# Editing a helical minibinder against TsaE

The starting design is a 66-residue, two-helix minibinder aimed at TsaE, a tRNA threonylcarbamoyladenosine biosynthesis protein from a Marinimicrobia bacterium.

Target: MVEVVSKSAEDTKKLGKAIGEKLHGGEVVVLIGELGTGKTTMIKGICEGLGVSDPVESPTFTLINEYRGKVPVYHVDCYREERLEEWIELGIGEYLYSGSVVLIEWGERLEEILPDDKITIHLFHDFDQEGVRYIQIDGIELSKNELRFLEE

Starting binder: SIRKEIARLLRDAIVYSTRNIDYLRRLLRRTDGDSEYAEAIKASIEVFKYFKEKFEEELRKVNKAQ

Computed backbone of the complex, before any changes:
Amino acid sequence: MVEVVSKSAEDTKKLGKAIGEKLHGGEVVVLIGELGTGKTTMIKGICEGLGVSDPVESPTFTLINEYRGKVPVYHVDCYREERLEEWIELGIGEYLYSGSVVLIEWGERLEEILPDDKITIHLFHDFDQEGVRYIQIDGIELSKNELRFLEE
Amino acid sequence: SIRKEIARLLRDAIVYSTRNIDYLRRLLRRTDGDSEYAEAIKASIEVFKYFKEKFEEELRKVNKAQ
Repeated sequence: MVEVVSKSAEDTKKLGKAIGEKLHGGEVVVLIGELGTGKTTMIKGICEGLGVSDPVESPTFTLINEYRGKVPVYHVDCYREERLEEWIELGIGEYLYSGSVVLIEWGERLEEILPDDKITIHLFHDFDQEGVRYIQIDGIELSKNELRFLEE
Repeated sequence: SIRKEIARLLRDAIVYSTRNIDYLRRLLRRTDGDSEYAEAIKASIEVFKYFKEKFEEELRKVNKAQ
């Protein structure tokens, strides 16, 4: 598995944009990382790649935000509500199978109901460099050309 | 540095644990839920969850070491 090194929030957002440009509708993207690793920054990038012009902010309190891009985009945050049964009662399954794009912060908490072909993004801090993030992506392939902006 | 290598190994171990949990959940869905085999799969999932948590704890220690 290839590990991407992001040197800044801008790099993280550009990586997100590259991912978002490859999405067509029906994808589920799960972002896994500790608080402050850049999950929302990545989601802002993904939304930009999907053509979203709405303000993108963490739905920590609203649980789910909806944006309109080239397809509907749902932005879910599982930080505050950990229990799977509560998410099922909110109807998360309808979003997961709706032909929209679903972006889930802390989505490992929903792993029992996530589709097999989900995209998973792990984000990690660096121990010395505050702006640096290590990012590992599963379920989608990015070419060297799509990642060239990370050189230099 | 040794510290950078340990941190990289822990990141890889966390991601590997996530992949194995995902694989085991897919396998469980294809298995008779009343079988001893299904119970072994469930137990294996819990083992990977335990180690994933331990790897995350160790990574936090490595990130905070002075």

Every structure and outcome here comes from computation, and none has been measured.

The binder's first helix makes most of the contacts, running from the target's Phe127 loop, across strands bearing His122, Phe124, Tyr134 and Gln136, to Glu111, Glu112 and Asp116. The second helix reaches the target's Phe124, Phe127 and Glu34. Each trial edits the parent, meaning the best binder so far, and is compared with it.

## Trial 1: I14Y and L59E

Problem: The binder's Ile14 and Leu59, one from each helix, both rest against the target's Phe124. What follows from I14Y and L59E?

Solution: The modelled interface deteriorates sharply, and the binder cannot be reliably placed. A bulky ring and a charge probably suit this hydrophobic contact poorly, though either could be responsible. The parent stays.

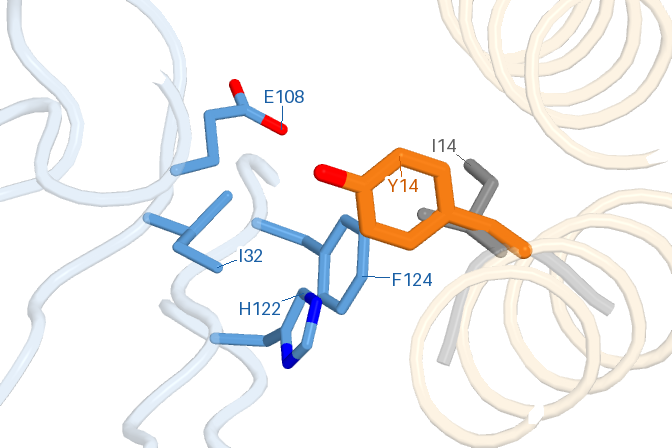
I14Y, overlaid on the parent's pose near the target's His122 and Phe124, with the old side chain gray, the new one orange and target residues blue. Only one of the repeated predictions is pictured each time, with dashes for its possible hydrogen bonds; a bond that most other predictions lack is treated as absent in the text.

## Trial 2: K4R, R8K and R19Q

Problem: On the binder's first helix, Lys4 touches the target's Phe127, Arg8 forms a salt bridge with Glu3, and Arg19 bridges to Asp138 beside Met1. How do K4R, R8K and R19Q fare?

Solution: The modelled interface improves, making this the new parent. Arg4 keeps Phe127 while adding a salt bridge to the target's Asp126 and a hydrogen bond to Tyr134. Lys8 still touches Glu3, and Gln19 hydrogen-bonds to Asp138. Arginine's reach may help, but no edit is isolated.

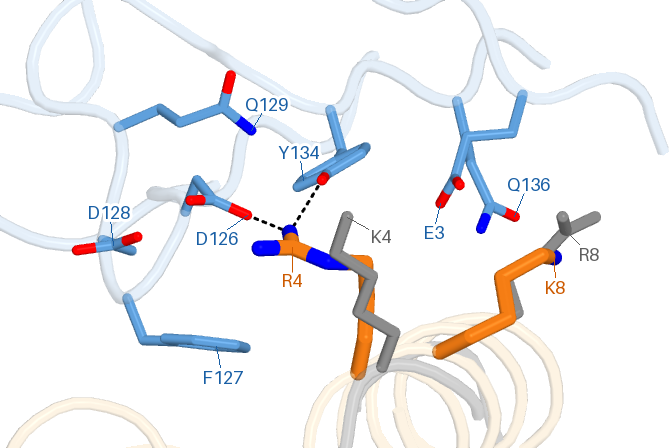
K4R and R8K beside the target's Glu3, Asp126, Phe127 and Tyr134.

## Trial 3: Q19L and K49Y

Problem: The binder's Gln19 hydrogen-bonds to the target's Asp138, while second-helix Lys49 has no lasting contact. What do Q19L and K49Y do?

Solution: The modelled interface deteriorates, so both are dropped. Leu19 lies against Asp138 but cannot hydrogen-bond to it, a plausible cost. Tyr49 only grazes the target's Glu111, from which the binder's Arg25 loosens.

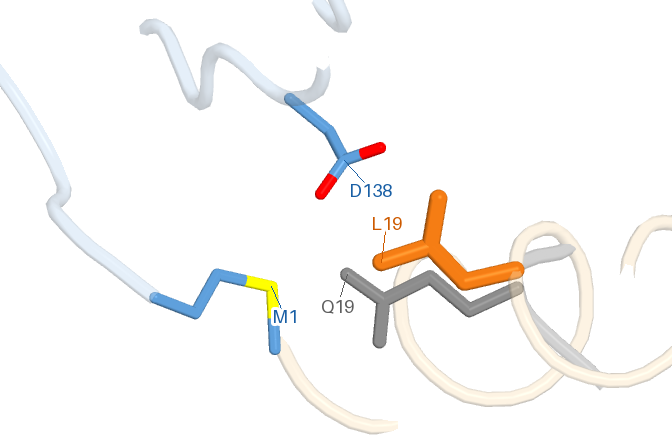
Q19L with the target's Met1 and Asp138.

## Trial 4: R4Y and L59W

Problem: The binder's Arg4 engages the target's Asp126, Phe127 and Tyr134, and Leu59 meets Phe124. What happens with R4Y and L59W?

Solution: A large deterioration in the modelled interface leaves the parent in place. Tyr4 merely brushes the acidic loop, and the missing positive charge may matter. Trp59 reaches the target's His125 as well as Phe124, without rescuing the pair.

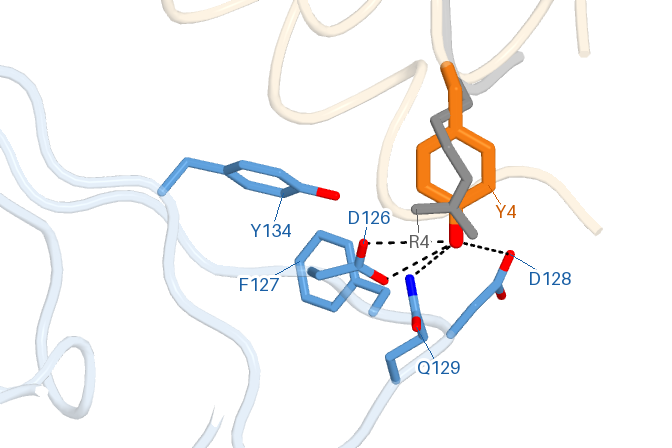
R4Y near the target's Asp126, Phe127 and Tyr134.

## Trial 5: R4K and R26K

Problem: The binder's Arg4 sits at the target's Asp126 loop, and Arg26, farther along the helix, leans on Asp116. What is the effect of R4K and R26K?

Solution: The modelled interface is essentially unchanged, and the parent stays. Lys26 keeps Asp116, while Lys4 retains only Phe127. Arg4's salt bridge and hydrogen bond thus seem dispensable when the charge is preserved.

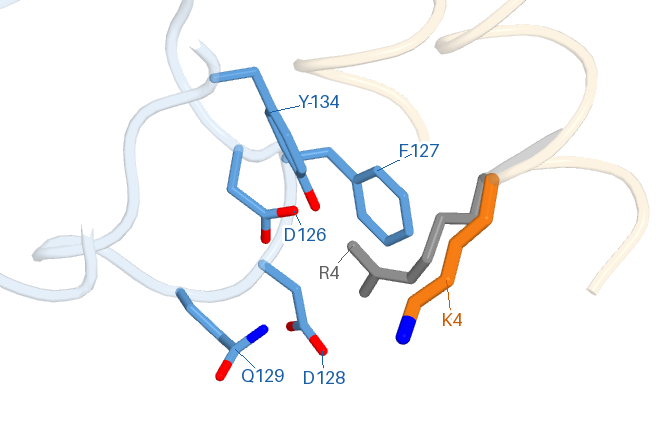
R4K among the target's Asp126, Phe127 and Tyr134.

## Trial 6: L59M and V62W

Problem: On the binder's second helix, Leu59 rests on the target's Phe124 and Val62 skims Phe127. How do L59M and V62W compare?

Solution: Both are discarded, as the modelled interface deteriorates. Met59 hardly reaches Phe124, and Trp62 makes no firmer contact with Phe127. Branched leucine may fit the ring better than flexible methionine.

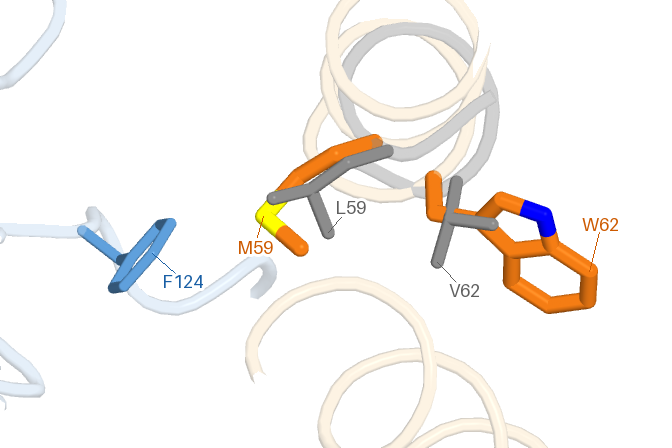
L59M and V62W with the target's Phe124.

## Trial 7: R3F and R11M

Problem: The binder's Arg3 touches the target's Phe127. Mid-helix Arg11 lies across Phe124 and Tyr134 and pairs with Glu3. What comes of R3F and R11M?

Solution: The modelled interface deteriorates severely, with no dependable placement, and the parent stays. Methionine can mimic arginine's nonpolar stem but not its charged tip, which may explain the loss, although Phe3 could contribute.

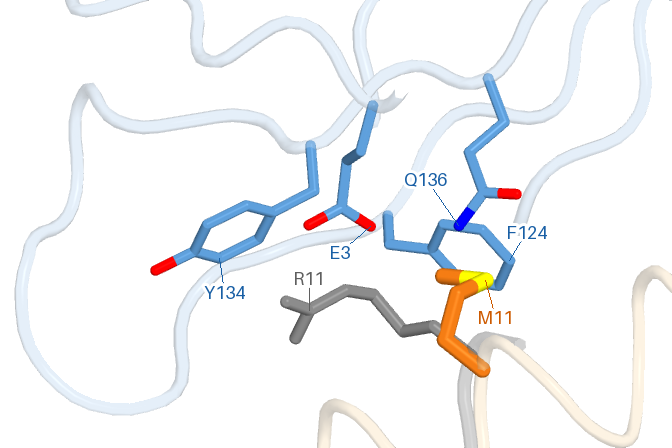
R11M, overlaid on the parent's pose by the target's Glu3, Phe124 and Tyr134.

## Trial 8: R4E and R26M

Problem: The binder's Arg4 pairs with the target's Asp126 beside Phe127 and Tyr134, while Arg26 contacts Asp116. Where do R4E and R26M lead?

Solution: The modelled interface deteriorates greatly, and neither is kept. Glu4 still touches Phe127 and Met26 still touches Asp116. Lysines give the same contacts without penalty, so charge is the likely difference, with Glu4 bringing an acid to an acidic loop.

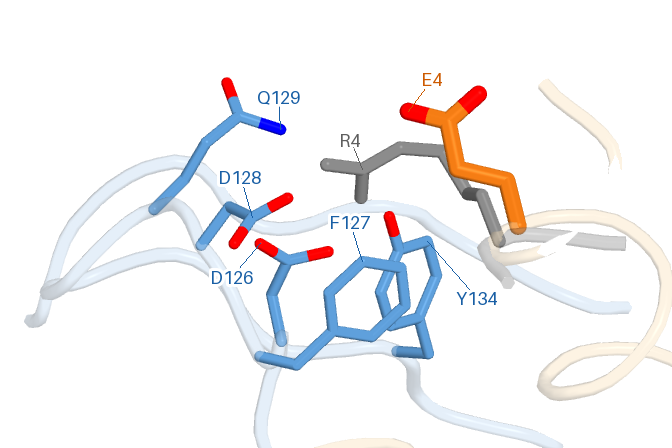
R4E near the target's Asp126, Phe127 and Asp128.

## Trial 9: R4K, K8R and R25Y

Problem: The binder's Arg4 engages the target's Asp126 loop, Lys8 touches Glu3, and Arg25 lies over Glu111 and Glu112, bridging to the former. What do R4K, K8R and R25Y bring?

Solution: The modelled interface holds steady, so the parent remains. Lys4 keeps only Phe127, Arg8 adds a hydrogen bond to the target's Met1 backbone, and Tyr25 covers both glutamates. Position 25 apparently needs no charge, though new contacts elsewhere, including the binder's Arg3 with the target's Asp128, may compensate.

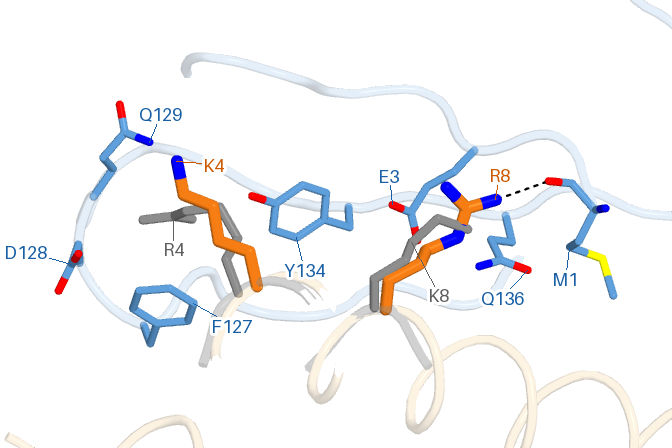
R4K and K8R with the target's Met1, Glu3 and Phe127.

## Trial 10: D12W, R26F and R60H

Problem: The binder's Asp12 hydrogen-bonds to the target's Gln136, close to the like-charged Glu3. Arg26 touches Asp116, and Arg60 pairs with Glu34. How do D12W, R26F and R60H fare?

Solution: No trustworthy pose emerges, and the modelled interface deteriorates drastically. Rings at three polar sites may cost more than removing a repulsion gains, but the blame cannot be divided. The parent stays.

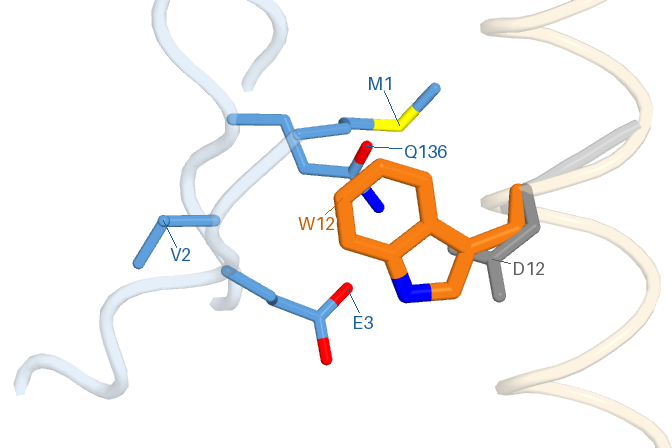
D12W, overlaid on the parent's pose near the target's Glu3 and Gln136.

## Trial 11: Y23E and K52R

Problem: Neither Tyr23, on the binder's first helix, nor Lys52, on its second, makes steady contact with the target. What follows from Y23E and K52R?

Solution: The modelled interface improves, and both carry forward. Arg52 forms a salt bridge with the target's Glu111 as the binder's Arg25 gives one up, and Arg26 gains a hydrogen bond to the target's Asp116 backbone. Recruiting the second helix plausibly helps, although Glu23, still out of contact, could act indirectly.

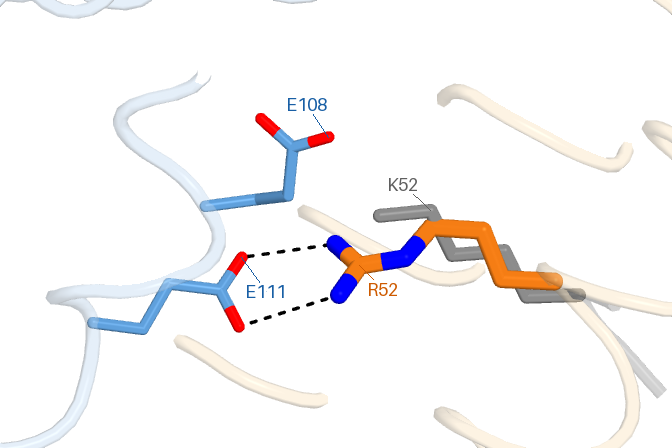
K52R with the target's Glu108 and Glu111.

## Trial 12: A7D and R60Y

Problem: The binder's Ala7 has no regular partner, while Arg60 forms a salt bridge with the target's Glu34. What do A7D and R60Y do?

Solution: The modelled interface deteriorates, and the parent is retained. Asp7 meets the target's Phe127, but Tyr60 loses Glu34. The binder's Lys8, Arg11 and Asp12 also lose links to the target's Glu3 and Gln136, suggesting a disturbance along the first helix.

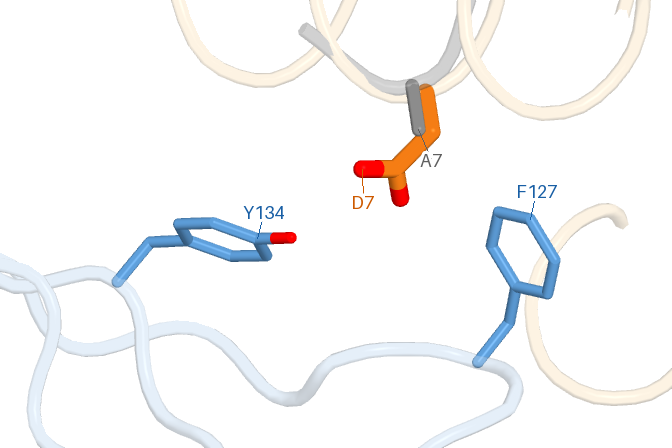
A7D beside the target's Phe127 and Tyr134.

## Trial 13: A7R and Q19R

Problem: The binder's Ala7 is free of steady contacts, and Gln19 hydrogen-bonds to the target's Asp138. What happens with A7R and Q19R?

Solution: The modelled interface deteriorates, so neither survives. Arg7 pairs with the target's Asp128, and Arg19 with Asp138 while touching Met1. However, the binder's Arg3 and Arg4 leave Phe127, and Arg4 loses Asp126. The new salt bridges may come at the expense of established contacts.

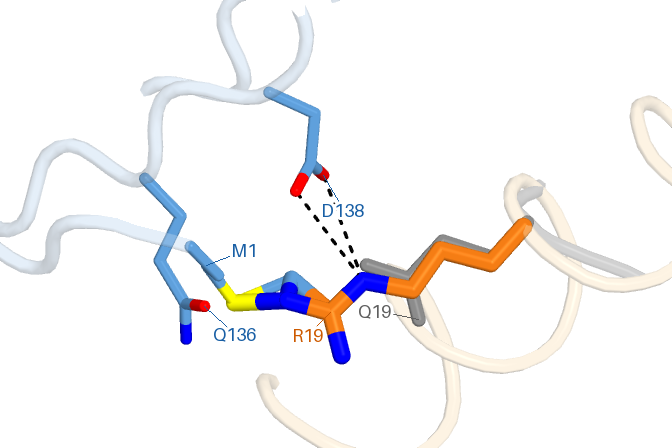
Q19R with the target's Met1, Gln136 and Asp138.

## Trial 14: V15L, D22Q and R52Q

Problem: The binder's Val15 nestles among the target's Met1, His122, Phe124 and Gln136. Asp22 pairs with Lys118 near Glu111, and Arg52 with Glu111. What results from V15L, D22Q and R52Q?

Solution: The modelled interface deteriorates steeply, and the parent stands. Leu15 loses His122 and Phe124, Gln22 trades its salt bridge for a hydrogen bond to the target's Asp116 backbone, and Gln52 disengages. Leucine may be too long here, though the lost charge pairs could matter as much.

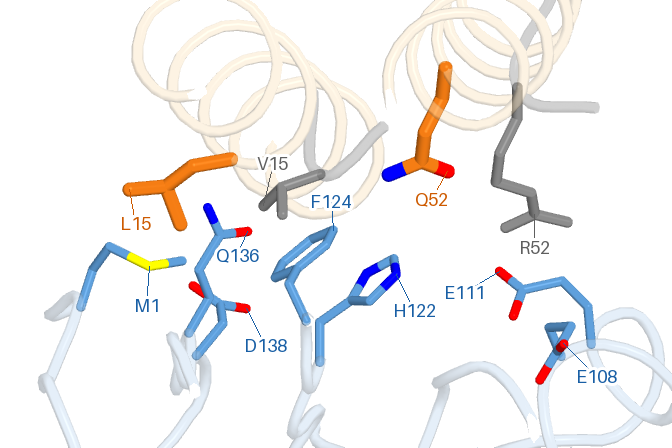
V15L and R52Q with the target's Glu111, His122, Phe124 and Gln136.

## Trial 15: R3H and K8L

Problem: Early in the binder's first helix, Arg3 touches the target's Phe127 and Lys8 touches Glu3. What is the effect of R3H and K8L?

Solution: Deterioration of the modelled interface rules this pair out. His3 keeps Phe127, but Leu8 leaves Glu3, and the binder's Arg11 and Asp12 lose their bonds to the target's Glu3 and Gln136. A positive residue at position 8 may steady this polar cluster.

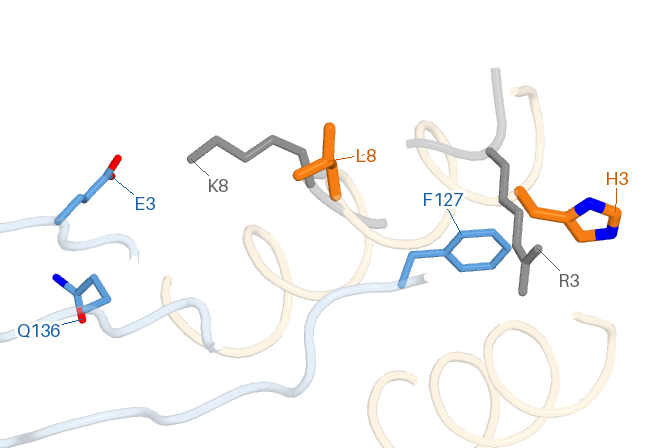
R3H and K8L near the target's Glu3 and Phe127.

## Trial 16: R26K, L27I and R29K

Problem: The binder's Arg26 and Arg29 engage the target's Asp116 and hydrogen-bond to its loop's backbone, while Leu27 has no steady partner. How do R26K, L27I and R29K compare?

Solution: Little changes in the modelled interface, and the parent stays. The backbone bonds disappear, but Lys26 still touches Asp116 and Lys29 keeps a salt bridge to it. Ile27 remains uninvolved. Positive charge seems sufficient here.

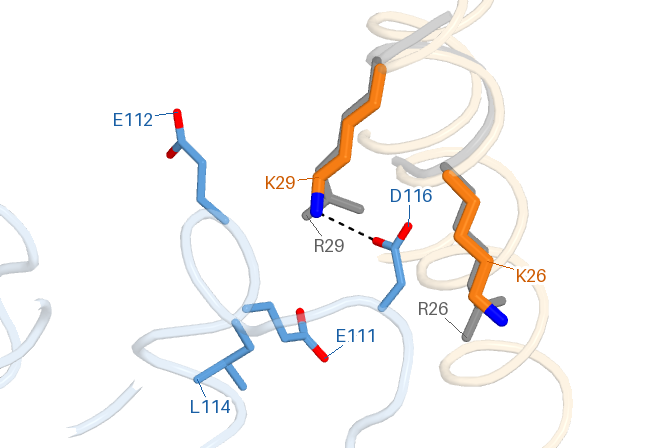
R26K and R29K with the target's Leu114 and Asp116.

## Trial 17: T18Q and R25I

Problem: The binder's Thr18 hydrogen-bonds to the target's His122, and Arg25 lies across Glu111 and Glu112. What comes of T18Q and R25I?

Solution: The modelled interface improves, and both are kept. Gln18 gives up the His122 hydrogen bond but still touches that ring, reaches the target's Ile32 and hydrogen-bonds to Glu111. Ile25 covers both glutamates, which now form salt bridges with the binder's Lys49. Glutamine's length may help, and isoleucine may make room for Lys49, but their shares are unresolved.

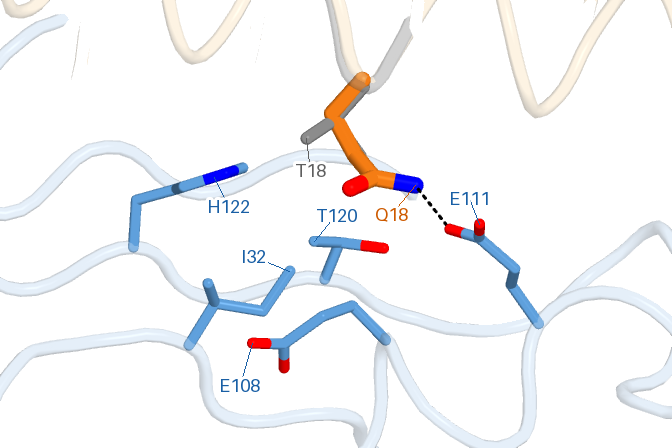
T18Q with the target's Ile32, Glu111 and His122.

## The final design

The best design comes from trial 17 and carries K4R, R8K, T18Q, R19Q, Y23E, R25I and K52R. Its modelled interface is confidently placed and greatly improved over the start.

Final binder: SIRREIAKLLRDAIVYSQQNIDELIRLLRRTDGDSEYAEAIKASIEVFKYFREKFEEELRKVNKAQ

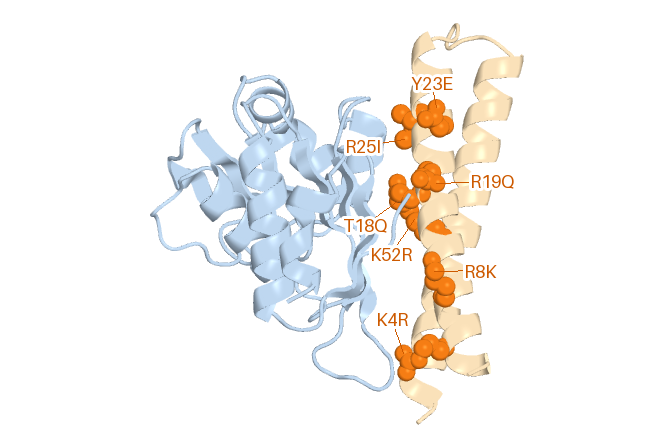
The final complex, with the target pale blue, the binder pale orange and side chains that differ from the start as orange spheres.

## What the target wants

Because edits come in groups, preferences at single positions are inferences. The predictions favor branched hydrophobic side chains around the target's Phe124, supplied by the binder's Ile14, Val15 and Leu59, with Arg11 lying alongside and reaching the target's Glu3.

Around this center they favor positive charge facing the target's acids: binder position 4 by Asp126, 8 by Glu3, 26 and 29 by Asp116, 49 and 52 by Glu111, and 60 by Glu34. Lysine and arginine perform similarly at 4, 8, 26 and 29. Glutamine suits binder positions 18 and 19, hydrogen-bonding to the target's Glu111 and Asp138, while 25 accepts an uncharged side chain.

The predictions disfavor extra bulk or an acid against the target's Phe124, loss of positive charge at binder position 4, charged residues at position 7, and rings in place of polar contacts such as those of Asp12 and Arg60. A new salt bridge appears worthwhile only if the central contacts and those with the target's Phe127 survive.